Substitutions in a nanobody designed against a PH domain-containing protein

The target was a Pleckstrin Homology (PH) domain-containing protein.

Target sequence: MASKKKNLKQATKDVLKDNEEVQYVLSGAYETKSLGTDTVKNGILIATQERLVFYASRLTGYDSESFRYENISSIDSGKKMLGKTLTFYSSGNEVTVKWIQDEEYEDFINYVESKIGKQESSTSALKDDSLDQLKKLKELLDLGAITPEEYDQKKEKLLDL

Starting nanobody, numbered sequentially along its chain: QGQLVESGGGLVQPGGSLRLSCADAGSSFSSGTMAWYRQAPGKERELVARITRDDLEVYADFVKGRFTISRDNAKSTLYLQMNSLKPEDTAMYYCARIVASGGSRQVYWGQGTRVTVSA

All structures and outcomes here came from computed predictions rather than from measurement.

With A100S, predicted affinity for the target increased relative to the starting sequence. In the binder's CDR3 loop, Ala100 had rested against target Glu103, and serine kept that contact while the binding pose shifted. A small hydroxyl-bearing side chain may suit an acidic neighbour better than a methyl group does, but Ser100 showed no new hydrogen bond, so the cause remained uncertain. This variant became the parent sequence, the one on which further substitutions were made.

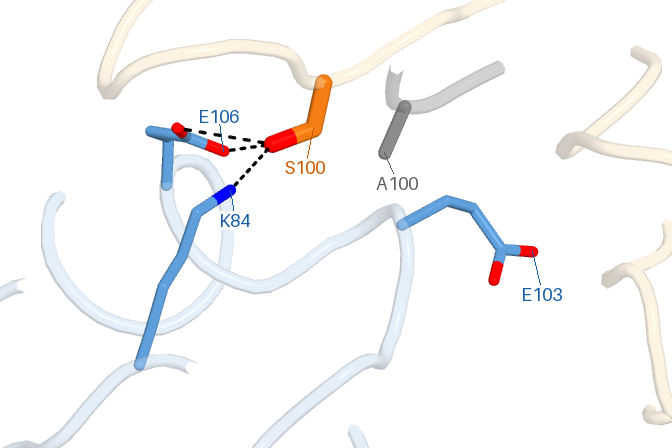
A100S is shown with target Lys84, Glu103 and Glu106, with the old side chain in gray, the new one in orange and target residues in blue. In every panel, a dashed line is a polar contact in that particular model; a bond that most other predictions lack is treated as absent in the text.

For the T33Y variant, predicted affinity fell below that of the parent sequence. Thr33, in CDR1 of the binder, had formed a hydrogen bond with target Glu103, whereas the tyrosine variant could not be placed reliably on the target. Both side chains carry a hydroxyl, but tyrosine holds it at the far end of a large ring, probably too far out to serve the same partner. Thr33 was kept.

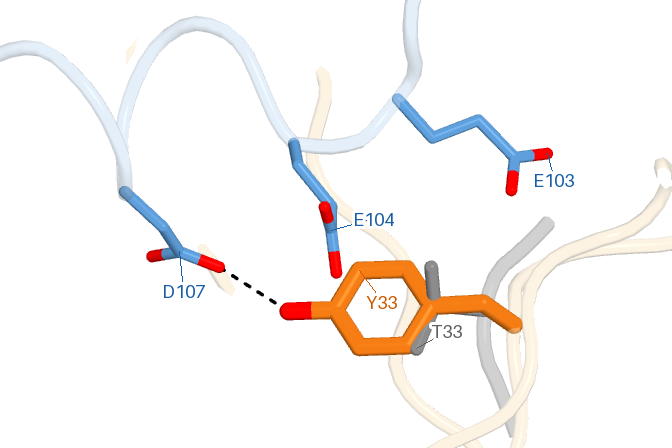
T33Y is shown with target Glu103, Glu104 and Asp107.

R50Y registered a large drop in computed affinity. The binder's Arg50, in CDR2, had done several jobs at once: it hydrogen-bonded to the backbone of target Gln23, lay against Tyr24 and Glu104, and formed a salt bridge with Glu104. With tyrosine, no dependable binding arrangement emerged. A neutral ring offers a packing surface, but it presumably could not replace arginine's charge and array of hydrogen-bond donors. The substitution was discarded.

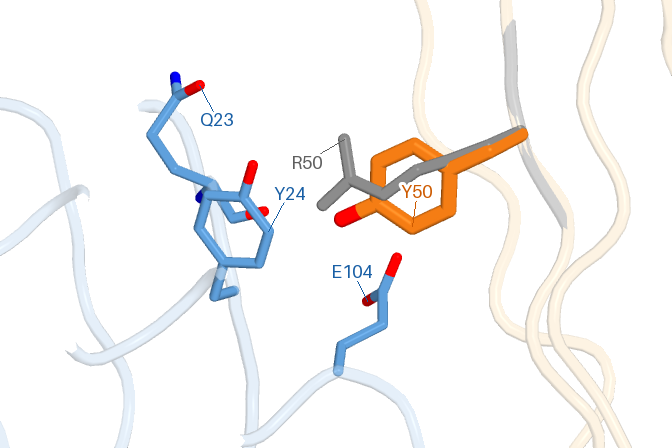
R50Y is overlaid on the parent's pose, beside target Gln23, Tyr24 and Glu104.

R53Y seemed to diminish predicted affinity greatly. In the parent sequence, Arg53 of CDR2 formed a salt bridge with target Glu103 and a hydrogen bond to the backbone of target Gln101, while its own backbone also bonded to Glu103. The variant's position on the target was uncertain. Losing a positive charge beside this acidic loop was a likely cause, although the bulk of the ring may have contributed. Arg53 stayed.

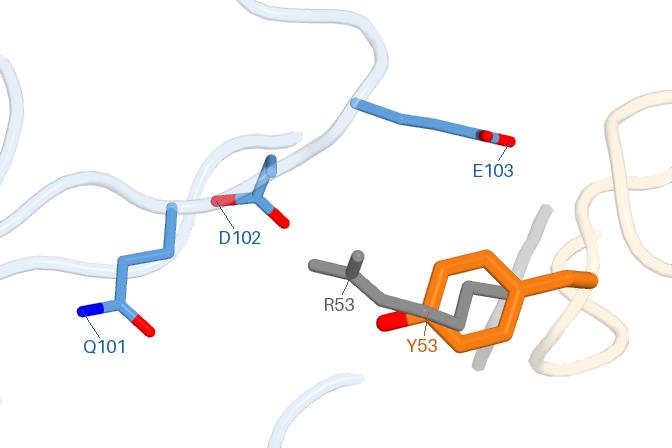
R53Y is shown with target Gln101, Asp102 and Glu103.

Set against the parent sequence, the R50W variant was far inferior in modelled binding. It yielded no trustworthy pose to replace the one in which the binder's Arg50 engaged target Gln23, Tyr24 and Glu104. Tryptophan has a broad surface and one hydrogen-bond donor, but no charge. Two aromatic residues had now fared alike here, suggesting that the site depended on arginine's charge and flexible reach. The parent sequence was unchanged.

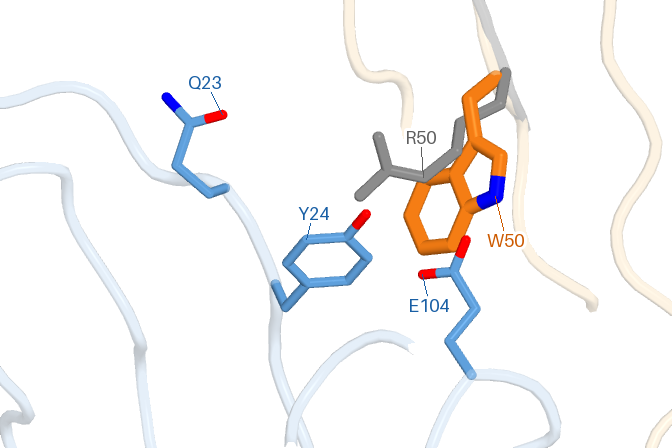
R50W is overlaid on the parent's pose, beside target Gln23, Tyr24 and Glu104.

Following I98H, the binder's predicted affinity increased over that of the parent sequence. Ile98 in CDR3 had only grazed target Asp107, and histidine did no more, so the contacts did not explain the gain. A polar ring may be more comfortable than a hydrocarbon near a carboxylate, or it may have influenced the shape of the loop. I98H was carried forward, making A100S+I98H the parent sequence.

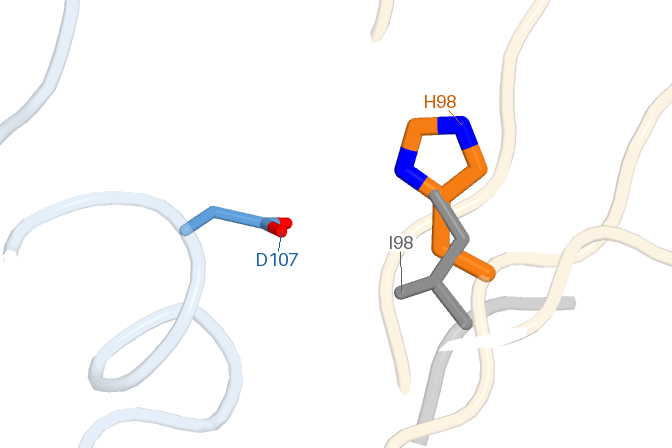
I98H is shown with target Asp107.

For the R53K variant, computed affinity fell. The binder's Lys53 still lay against target Glu103 and bonded to it through its own backbone, but the salt bridge and the hydrogen bond to the backbone of target Gln101 were gone. A new hydrogen bond from binder Ser100 to the Glu103 backbone did not make up the difference. Positive charge alone thus appeared insufficient: arginine's flat guanidinium group can span two partners more readily than lysine's single amine. Arg53 was retained.

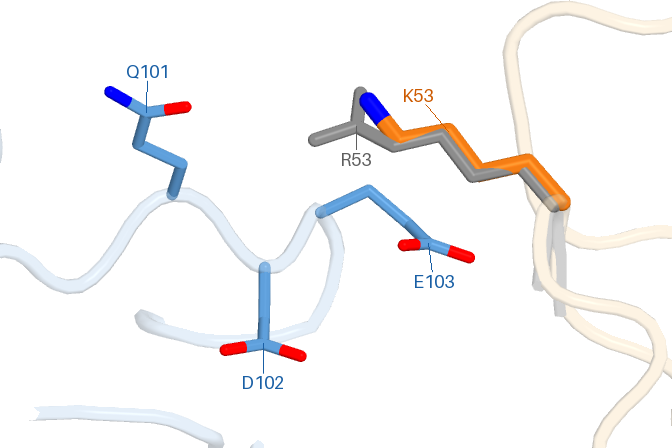
R53K is shown with target Gln101, Asp102 and Glu103.

R105H came out far lower in predicted affinity than the parent sequence. Arg105, in the binder's CDR3, had leaned on Asp107 in a target helix and formed a salt bridge with it. With histidine, the complex could not be modelled with confidence. Histidine is shorter and mostly uncharged at neutral pH, so it probably could not sustain that ion pair. The substitution was dropped.

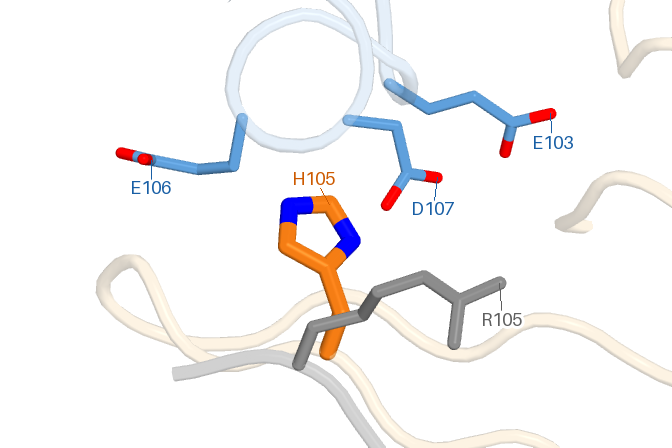
R105H is shown with target Glu103, Glu106 and Asp107.

D54T appeared to weaken modelled binding severely. Asp54 in CDR2 had contacted target Lys4 and formed a salt bridge with it, while also sitting near the like charge of target Asp102. Threonine made no consistent contact with the target. Any relief from repulsion was apparently outweighed by losing the attraction to Lys4, and Asp54 was kept.

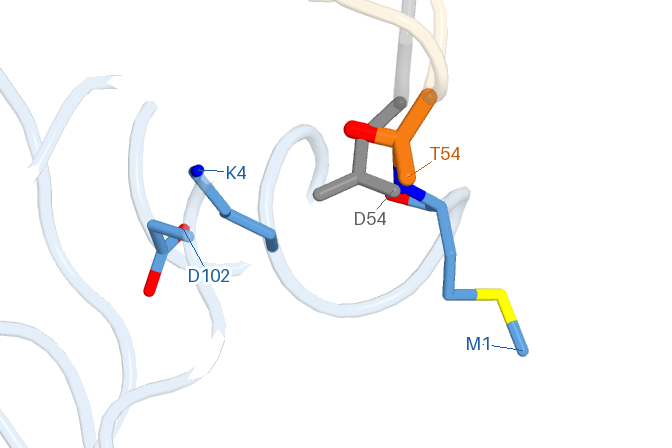
D54T is shown with target Met1, Lys4 and Asp102.

Compared with the parent sequence, the D54E variant was inferior in predicted binding. Glutamate preserved the packing and salt bridge with target Lys4 and was no longer close to target Asp102, but the pose moved. Binder Thr33 gained a hydrogen bond from its backbone to target Glu103, while binder Arg53 lost its bond to the Gln101 backbone, as well as its own backbone bond and packing with Glu103. One extra methylene group seemed to preserve the local ion pair at a neighbour's expense. Aspartate again stayed.

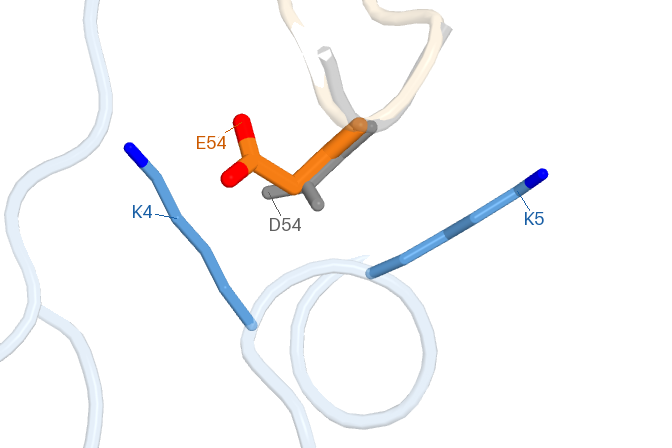
D54E is shown with target Lys4 and Lys5, with the parent overlaid on the variant's pose.

After G32K, predicted affinity was maintained at about the level of the parent sequence. Gly32 in CDR1 had made only glancing contact with target Glu103, and lysine did the same, forming no salt bridge. Elsewhere, binder Asp54 came near the like charge of Glu103. Simply placing a positive residue near an acidic one did not appear to secure a useful pairing, and G32K was not adopted.

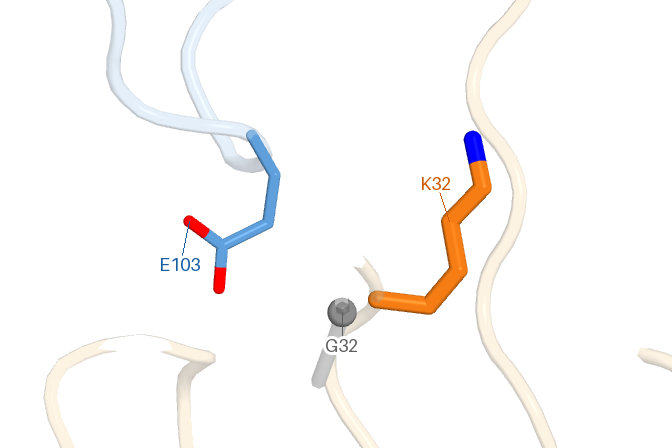
G32K is shown with target Glu103.

For the V58Q variant, expected affinity fell steeply. Val58 in CDR2 had only brushed target Val22 and Gln23, yet with glutamine the binder had no well-defined placement. Such light contacts did not account for so large a loss. One possibility was that a flexible polar amide was poorly tolerated where a nonpolar side chain had been. The parent sequence stood.

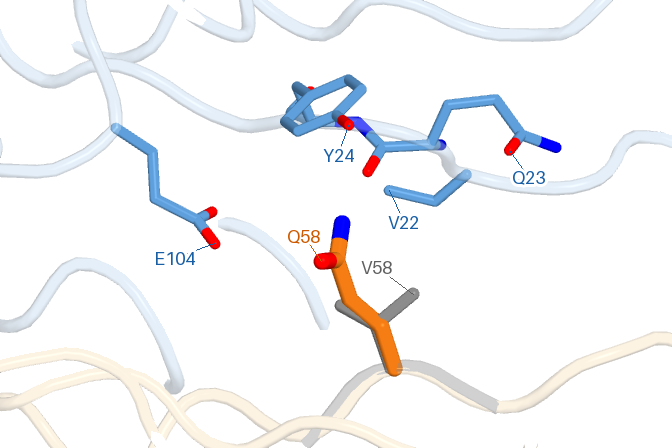
V58Q is overlaid on the parent's pose, beside target Val22, Gln23, Tyr24 and Glu104.

V58F registered a gain in computed affinity over the parent sequence. Where valine had scarcely reached target Val22 and Gln23, phenylalanine packed against both. Binder Leu56 also gained contact with target Lys4 and Lys5, although binder Asp54 moved near the like charge of target Glu103. The larger nonpolar side chain probably filled space that valine had left open, a reading consistent with the poor showing of polar glutamine. The parent sequence became A100S+I98H+V58F.

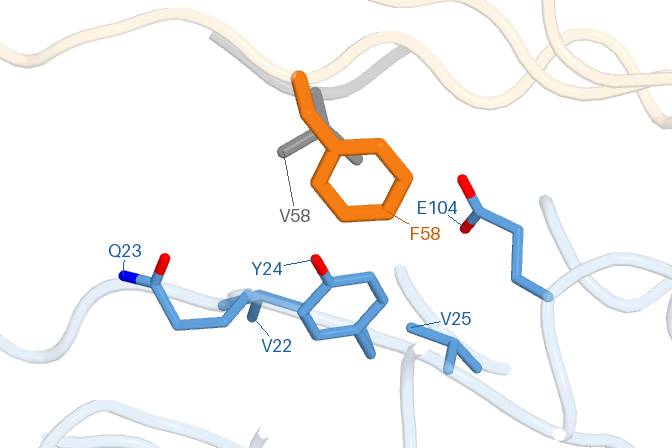
V58F is shown with target Val22, Gln23, Tyr24, Val25 and Glu104.

D55Q seemed to leave predicted affinity intact. Asp55 in CDR2 had lain at the very edge of contact with target Lys5, as did its replacement. The close approach between binder Asp54 and target Glu103 disappeared, with no clear net benefit. Unlike its neighbour Asp54, Asp55 had no salt bridge to lose, which may explain the tolerance. The substitution was not carried forward.

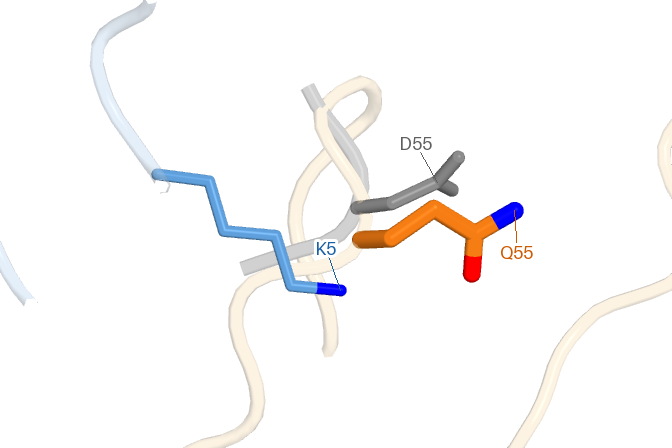
D55Q is shown with target Lys5.

Set against the parent sequence, the T52K variant was far inferior in modelled binding. Thr52 in CDR2 had made only marginal contact with target Glu103 and Glu104, and the lysine variant gave no reliable pose despite its complementary charge. The contacts left the reason open, but a long positive side chain might have crowded or repelled the binder's Arg50 and Arg53, which already engaged those glutamates. Thr52 was kept.

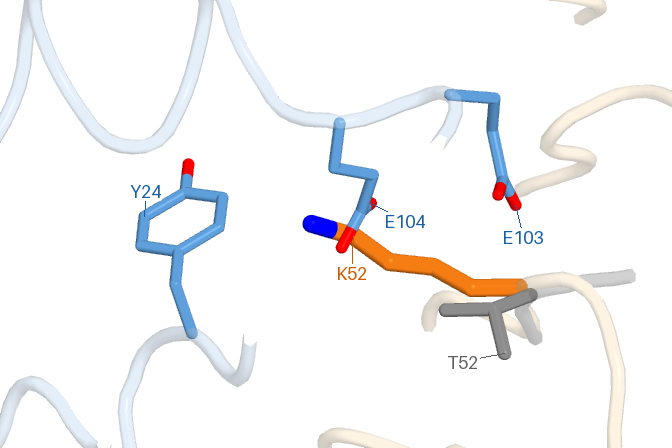
T52K is overlaid on the parent's pose, beside target Tyr24, Glu103 and Glu104.

The best design overall was A100S+I98H+V58F. Its predicted binding was far better than that of the starting sequence, and its interface was modelled with moderate confidence.

Final sequence: QGQLVESGGGLVQPGGSLRLSCADAGSSFSSGTMAWYRQAPGKERELVARITRDDLEFYADFVKGRFTISRDNAKSTLYLQMNSLKPEDTAMYYCARHVSSGGSRQVYWGQGTRVTVSA

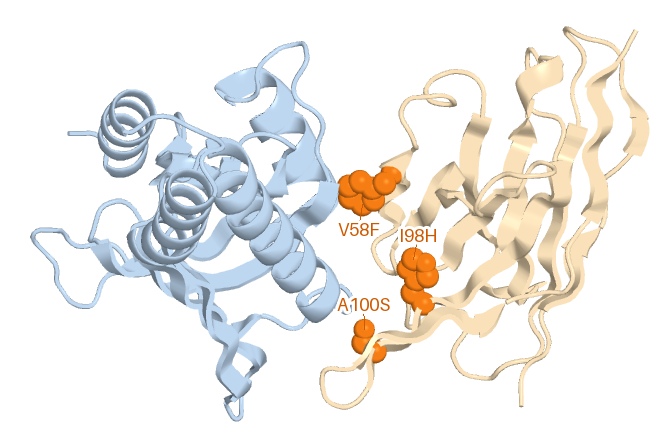
The whole final complex is shown with the target in pale blue, the binder in pale orange and the side chains that differ from the start as orange spheres.

Taken together, the predictions favored a binder that met the target's acidic stretch with well-placed arginines: Arg50 for target Glu104, Arg53 for Glu103 and Arg105 for Asp107. The first two also hydrogen-bonded to the target backbone, and the binder's small Thr33 bonded to both glutamates. Toward the target's N-terminal helix, the favored arrangement was a short acid, binder Asp54, paired with Lys4, while binder Leu56 lay against Lys4, Lys5, Leu8 and the strand residue Val25. Binder position 58 did best with a large nonpolar ring against target Val22 and Gln23. Histidine at 98 and serine at 100 were preferred in CDR3, for less evident reasons.

The predictions disfavored aromatic replacements at binder positions 33, 50, 53 and 105, glutamine at 58, lysine at 52 and loss of the acid at 54. Even charge-preserving substitutions at 53 and 54 carried a cost, whereas the changes tried at the peripheral positions 32 and 55 made little difference. In these models, the target rewarded complementary charge when the side chain also had the length and shape to fit its partner.